Interface variants of an antibody Fv against the B5 domain of phenylalanine–tRNA ligase

The antibody covers a partly helical surface on the B5 domain of the phenylalanine–tRNA ligase beta subunit from Rhodospirillum rubrum. Its light chain lies mostly over acidic residues mixed with arginines, and its heavy chain over a more hydrophobic stretch where a helix gives way to a loop. All structures and binding outcomes described here are computed, and none is measured.

Target sequence: VWRRTIALRPARVARLGGVAVERAEMVAKLRALGCTVEDDGAEALRVDPPSWRVDIGAEHDLIEEVVRLHGFDLVPA

Starting Fv: VH: QVQLVQSGAEVKKPGASVKVSCKAFGYDFTSGYIHWVRQAPGQGLEWVGWINLSNGFTKYAQKFQGRVTMTRDTSISTAYMELSRLRSDDTAVYYCARGELIFGYHRLDVWGQGTMVTVSS VL: DIQMTQSPSSVSASVGDRVTIACRASQDIRNYLNWYQQRPGKAPQLLIYAASKLQSGVPSRFSGSGSGTDFTLTINSLQPEDFATYYCQQNFQLSSTFGGGTKLEIK

Predicted complex (target, then binder):
Amino acid sequence: VWRRTIALRPARVARLGGVAVERAEMVAKLRALGCTVEDDGAEALRVDPPSWRVDIGAEHDLIEEVVRLHGFDLVPA
Amino acid sequence: QVQLVQSGAEVKKPGASVKVSCKAFGYDFTSGYIHWVRQAPGQGLEWVGWINLSNGFTKYAQKFQGRVTMTRDTSISTAYMELSRLRSDDTAVYYCARGELIFGYHRLDVWGQGTMVTVSS
Amino acid sequence: DIQMTQSPSSVSASVGDRVTIACRASQDIRNYLNWYQQRPGKAPQLLIYAASKLQSGVPSRFSGSGSGTDFTLTINSLQPEDFATYYCQQNFQLSSTFGGGTKLEIK
């Protein structure tokens, strides 16, 4: 199975998603999605989507998934 | 083994409120979701909303916003849906269903038996 | 909200037939689509999730395909117990929606 690595910039998640999401939460959500996530402290996370997600090919696809998963946990408390 | 058991049928007059309960057996009722889905006689399924069991956060379908309240009491493994200002077109069977979010896929894998709510003058 | 359109609204078929039911989303929902079976007088039951993955315990004669906006449920070698109404459901958005249903009648 050919793997692909996508650079995900956490700052873009907040800007384009309209919600503040902690970097650690982004990593957790992406891993819950089945991604392999490498976080070496650089500006961008290195994200390998799972092999069955052929529809995830670019940064904007990952942003959409992070915002979606975050929305299921959003607490108005 | 996993089971959702709903409260009994209700008959209501227009303008009243109804509160349906959904008690869970055989799994940990402290995480995941309960969805509510209704079905008018002879009609299709209509999604009403969900409640996140871990934190109480809710999402409702637009047409029910302002009339529905979903709550849960994890100490007795029970979810509730309250629908107010009832109208005759709210007559339906109301189902609760367990929502599981795994690998980003949200699926309704266990359903309650349904609760008939009849609204008539 | 994302609208889900099912076709046909009803279909009659014989035992042993292959039946195909379509579901179309008003916008791209990737593969966030579920299929449910509802037998008369019963609660719905999950058949397929993620467009194509069979739920545990579902016979292999059921299959799902599609992605994006166009999805198909196929029943190979129709059995008498398959008489039911079938619903698709998108779970892409936080606000889920169901299709209008397809009633399968067995001749």

Numbering is sequential along each chain and follows no antibody scheme. Binder residues are marked heavy or light, and unmarked residues belong to the target. Each variant is made from, and compared with, the best design so far, called the parent.

The first edit is N to I at heavy position 55, in CDR-H2, where the asparagine hydrogen-bonds to the backbone of D73. Predicted affinity is sharply down, and the parent is kept. The variant cannot be placed reliably on the target. Isoleucine has no polar side-chain group to make that bond, which may contribute to the loss.

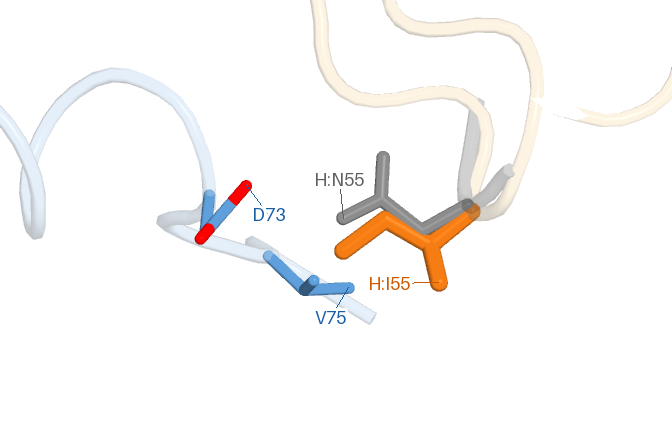
N to I at heavy position 55, laid onto the parent's pose, with the old side chain gray, the new one orange and target D73 and V75 blue. In every panel, a dashed line is a polar contact in that particular model; some don't hold up in repeat predictions, and the text doesn't count them.

In the same loop, F to L at heavy position 57 replaces a ring that rests against L74 and V75. Variant and parent are predicted to be equivalent, so the parent stays. Leucine keeps only the L74 contact, suggesting that the V75 contact adds little.

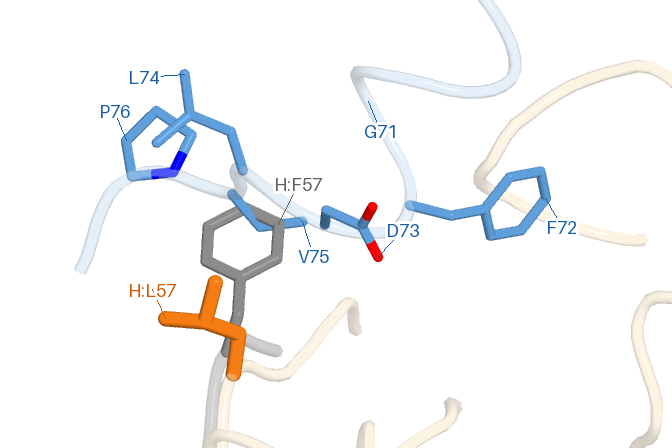
F to L at heavy position 57, near target D73, L74 and V75.

F to Y at light position 92, in CDR-L3, alters a residue that lies against E64 and bonds through its backbone to R68. The variant outperforms the parent in predicted binding and replaces it. Tyrosine retains the backbone bond and hydrogen-bonds to E64. A hydroxyl may make an aromatic ring a better neighbor for this carboxylate, although the bond itself need not be essential.

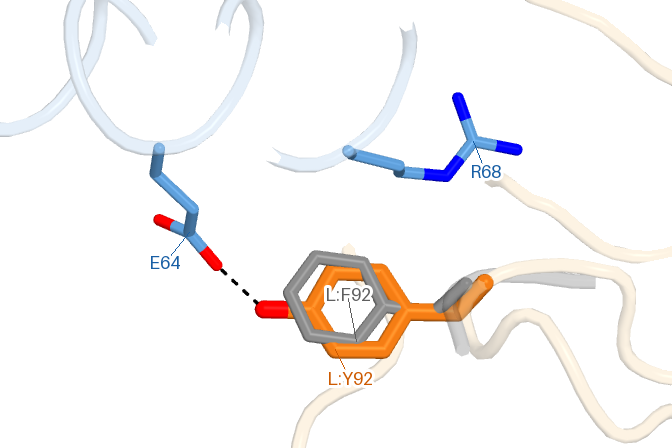
F to Y at light position 92, with target E64 and R68.

R to H at light position 30, in CDR-L1, removes an arginine that forms salt bridges with D55, D61 and E64, bonds to the D55 backbone and sits near the like-charged R53. Against the parent, the variant is predicted to lose on binding and is dropped. Histidine touches and hydrogen-bonds to D55, and light Y92 gains contact with R68, but the salt bridges disappear. Histidine is probably too short and too weakly charged for this acidic cluster.

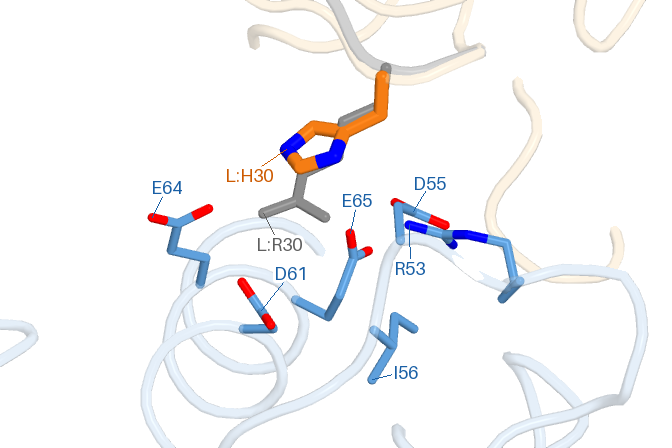
R to H at light position 30, among target R53, D55, D61 and E64.

Y to W at heavy position 105, in CDR-H3, enlarges a residue that only grazes W52 and R53. With this edit, the Fv is expected to bind much less tightly, and tyrosine is retained. No dependable bound structure emerges. The sparse original contacts do not explain so large a loss, though the bulkier ring might disturb the loop.

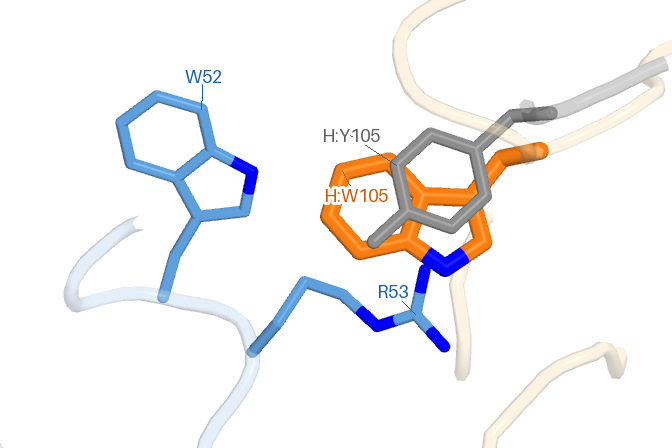
Y to W at heavy position 105, beside target W52 and R53.

The adjacent edit, H to M at heavy position 106, changes a side chain that leans on F72. With methionine in place, modelled binding is stronger, and the edit is carried forward. The contact is still with F72. A flexible, nonpolar chain plausibly fits the phenyl ring better than a polar imidazole does.

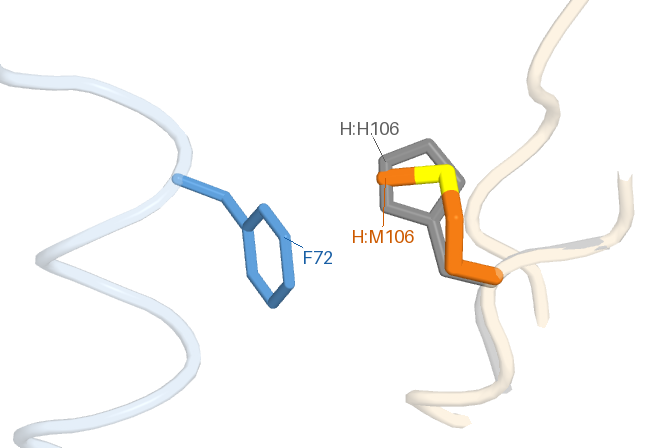
H to M at heavy position 106, with target F72.

L to P at light position 94, in CDR-L3, replaces a leucine that covers G71 and F72. Predicted affinity is up, and this variant becomes the parent. Proline covers the same residues, while contacts shift elsewhere. Heavy W50 reaches D73, heavy N52 trades its bond to the F72 backbone for one to D73, and light Y32 gains a bond to R68, while heavy Y33 stops packing against F72. Proline may stiffen the loop and subtly reseat the Fv.

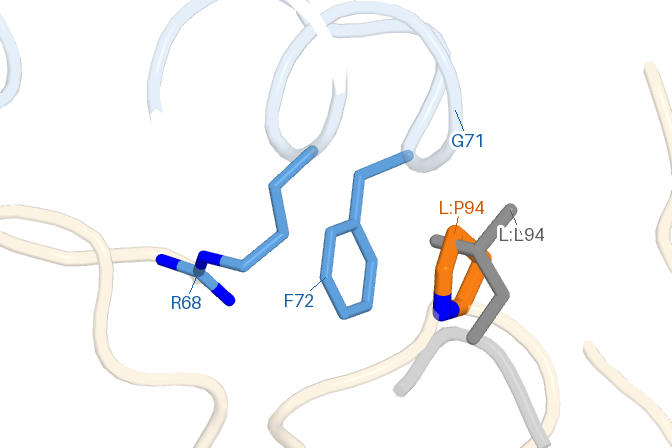
L to P at light position 94, near target R68, G71 and F72.

F to Y at heavy position 103, in CDR-H3, adds a hydroxyl to a ring lying against G34 and W52. Computed binding is equivalent to the parent's, and the edit is not kept. Tyrosine holds these contacts and also reaches L33, apparently without net benefit.

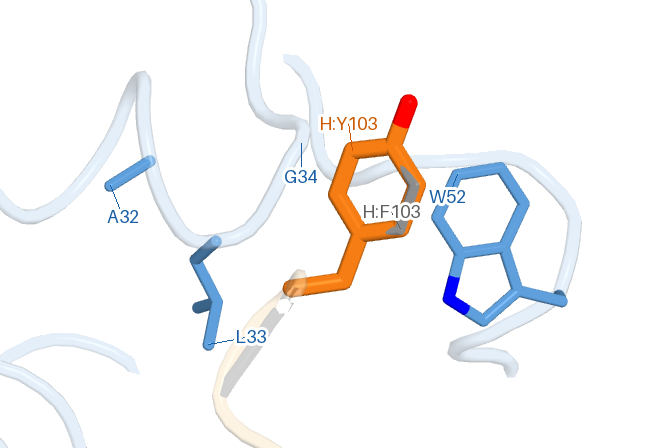
F to Y at heavy position 103, with target L33, G34 and W52.

Y to N at light position 32, in CDR-L1, shortens a residue that hydrogen-bonds to R53, E65 and R68 and packs against E65 and R68. The variant underperforms the parent in predicted binding and is set aside. Asparagine only brushes R68. Light R30 loses its bond to the D55 backbone, light N91 its backbone bond to R68, and heavy W50 its D73 contact. The tyrosine's reach and broad face probably support this whole polar network.

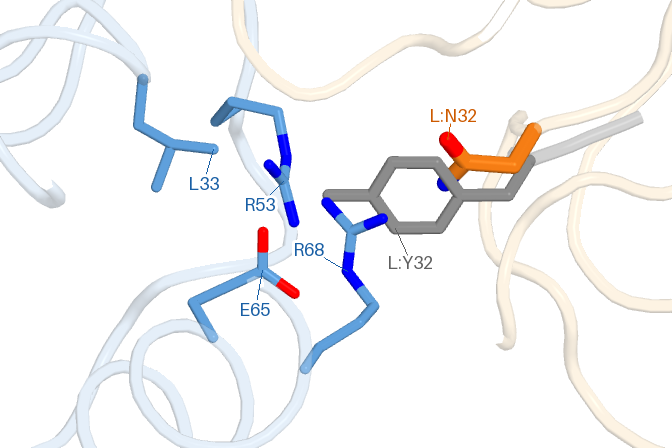
Y to N at light position 32, facing target R53, E65 and R68.

G to L at heavy position 104 adds a side chain where the CDR-H3 backbone hydrogen-bonds to R68. Against the parent, the variant is predicted to lose heavily, so glycine stays. Leucine meets A32, L33, L69 and L74, and light R30 gains packing against D55, but the bond to R68 is gone. Also lost are the heavy W50 contact and a heavy N52 bond with D73, and the heavy L101 contact with F72. The added bulk likely prevents the loop from seating closely.

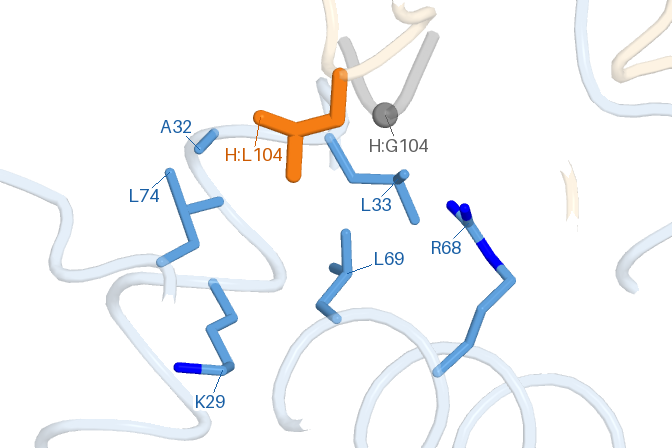
G to L at heavy position 104, among target A32, L33, R68, L69 and L74.

R to G at light position 30 strips away the side chain that pairs with D55, D61 and E64. The Fv is expected to bind less tightly, and the parent stands. Glycine makes no lasting target contact, and light Y92 no longer packs against E64. As with histidine, the loss of a long, positive side chain is the likely cause.

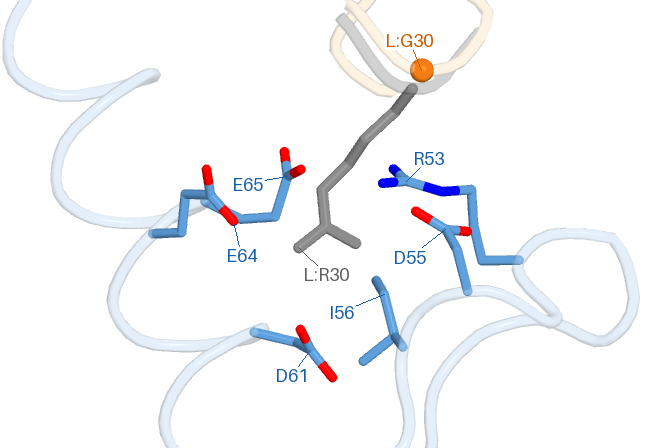
R to G at light position 30, with target D55, D61 and E64.

N to M at heavy position 52, in CDR-H2, replaces an amide bonded to both the backbone and side chain of D73. With this edit in place, modelled binding is weaker, and asparagine is retained. Methionine merely skims F72 and D73, and heavy W50 loses contact with D73. This site appears to need a hydrogen-bonding partner more than added hydrophobic surface.

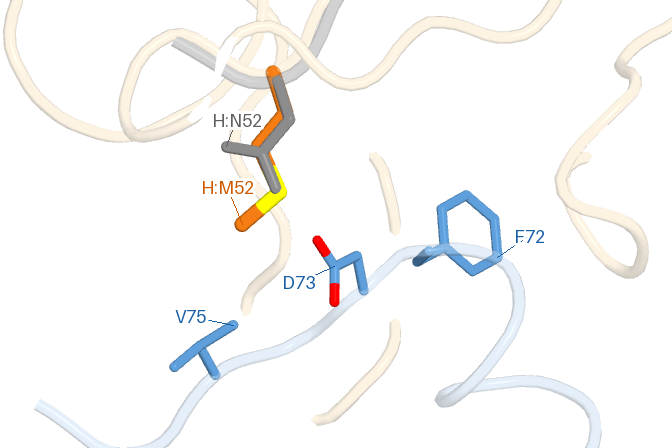
N to M at heavy position 52, near target F72, D73 and V75.

Y to H at light position 92 changes a residue that now packs against E64 and R68, bonding to the former by its side chain and the latter by its backbone. Predicted affinity is flat, and tyrosine stays. Histidine keeps the E64 bond and the R68 packing, so the other contacts seem dispensable.

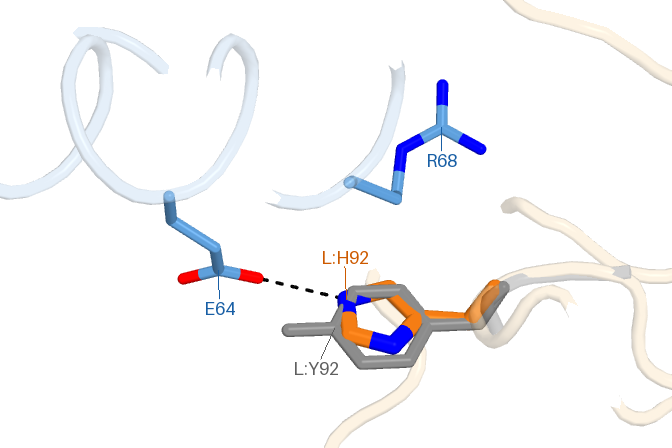
Y to H at light position 92, beside target E64 and R68.

F to G at heavy position 57 removes a ring that, in the current parent, rests on D73. The two designs are computed to bind equivalently, and the parent is kept. Glycine hardly reaches D73. Heavy Y33 regains F72 packing, and heavy N52 and heavy N55 bond to the backbones of F72 and D73, respectively. Meanwhile, heavy W50 loses its D73 contact, heavy N52 its bond to the D73 side chain, and heavy L101 its L74 contact. These shifts may offset one another.

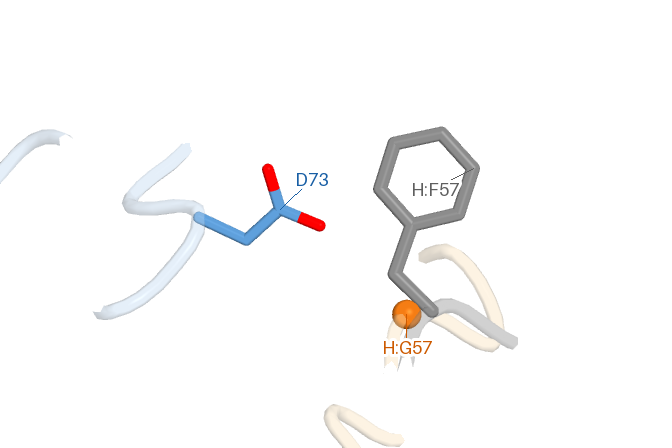
F to G at heavy position 57, with target D73.

F to Y at heavy position 57 adds a hydroxyl to the same ring over D73. The variant performs like the parent in predicted binding and is not adopted. Tyrosine also rests on D73. Taken with leucine and glycine, this suggests that the side chain here matters little.

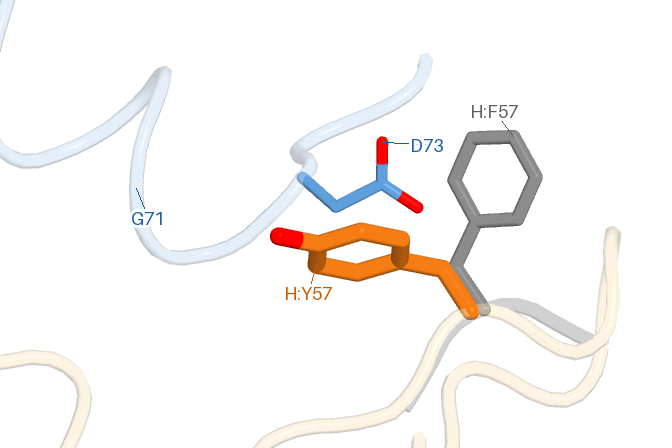
F to Y at heavy position 57, near target G71 and D73.

Y to I at light position 92 puts a branched aliphatic residue in place of the tyrosine that touches and bonds to E64 and R68. Against the parent, the prediction is a tie, and the parent remains. Isoleucine makes only glancing contact with R68 and F72. The contacts do not explain the tie, which cautions against crediting tyrosine's earlier gain to the E64 bond alone.

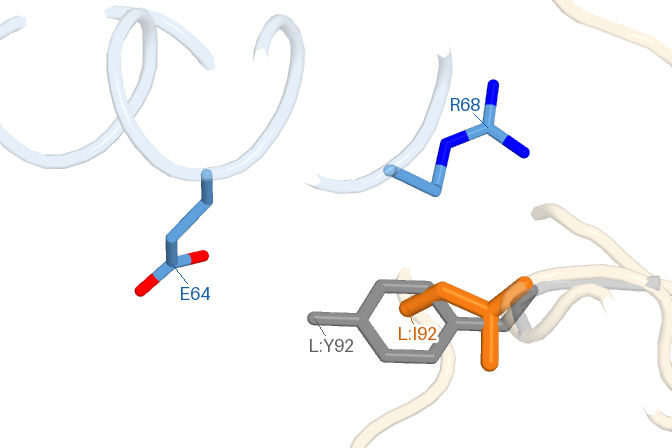
Y to I at light position 92, with target E64 and R68.

L to D at heavy position 101, in CDR-H3, replaces a leucine nestled against F72 and L74. The Fv is expected to bind less tightly, and the edit is dropped. Aspartate keeps only the L74 contact, while heavy W50 loses its packing and heavy N52 a bond at D73. A carboxylate is probably costly to remove from water against these nonpolar side chains.

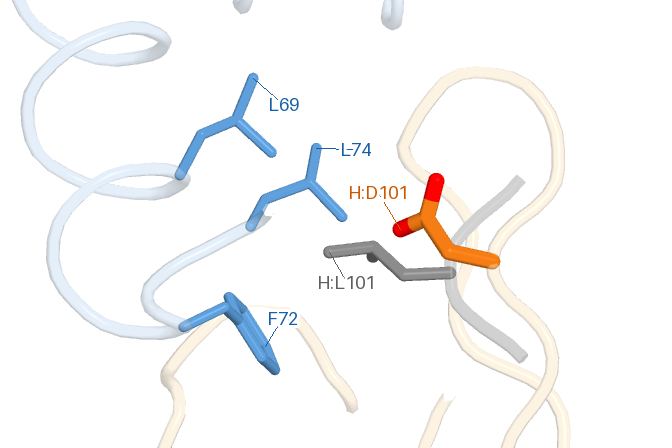
L to D at heavy position 101, among target L69, F72 and L74.

Y to K at heavy position 33, in CDR-H1, exchanges a tyrosine that hydrogen-bonds to the F72 backbone. With lysine in place, modelled binding is far weaker, and the parent is kept. The variant's position on the target is uncertain, so no new contacts can be assigned. A flexible, charged chain may be a poor substitute for a ring that holds its hydroxyl in place.

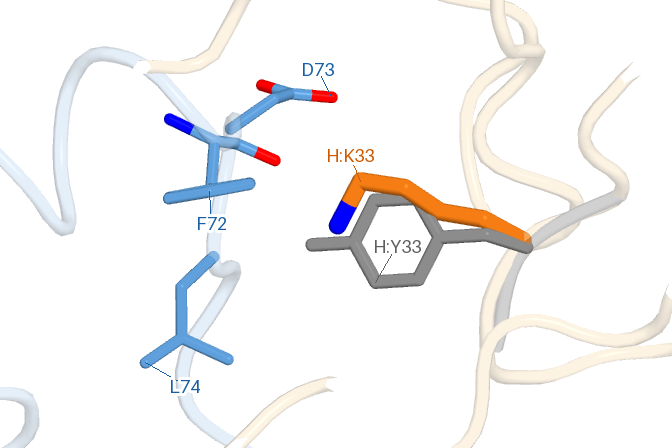
Y to K at heavy position 33, laid onto the parent's pose, with target F72, D73 and L74.

The best design overall carries F to Y at light position 92, H to M at heavy position 106 and L to P at light position 94. It is predicted to bind far better than the starting Fv, and its interface is modelled with confidence.

Final Fv: VH: QVQLVQSGAEVKKPGASVKVSCKAFGYDFTSGYIHWVRQAPGQGLEWVGWINLSNGFTKYAQKFQGRVTMTRDTSISTAYMELSRLRSDDTAVYYCARGELIFGYMRLDVWGQGTMVTVSS VL: DIQMTQSPSSVSASVGDRVTIACRASQDIRNYLNWYQQRPGKAPQLLIYAASKLQSGVPSRFSGSGSGTDFTLTINSLQPEDFATYYCQQNYQPSSTFGGGTKLEIK

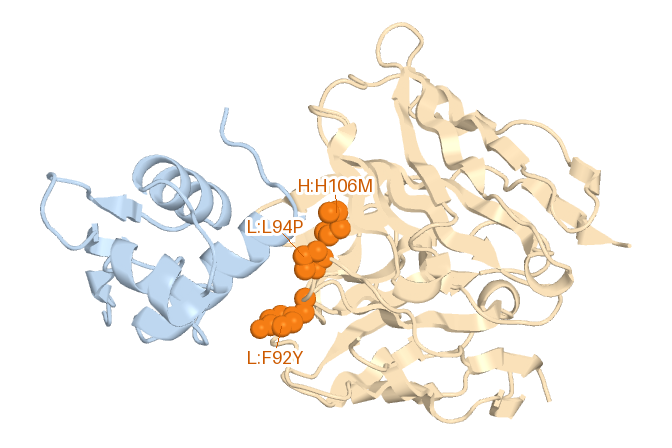
The whole final complex, with the target pale blue, the binder pale orange and side chains that differ from the start as orange spheres.

The predictions favor a binder that surrounds target F72 with nonpolar side chains, namely heavy L101, heavy M106 and light P94, alongside the unvaried heavy W50. At the edge of this patch, they favor hydrogen bonds from heavy Y33 to the F72 backbone and from heavy N52 and heavy N55 to D73. On the charged surface, they favor a long cation at light position 30 for D55, D61 and E64, and tyrosine at light position 32 for R53, E65 and R68. Heavy positions 57 and 103 tolerate the substitutions tried, and light position 92 accepts histidine or isoleucine about as well as tyrosine. The changes they disfavor are added bulk at heavy G104 or heavy Y105, charge at heavy positions 33 and 101, hydrophobic replacements for the CDR-H2 asparagines, and shorter side chains at light positions 30 and 32.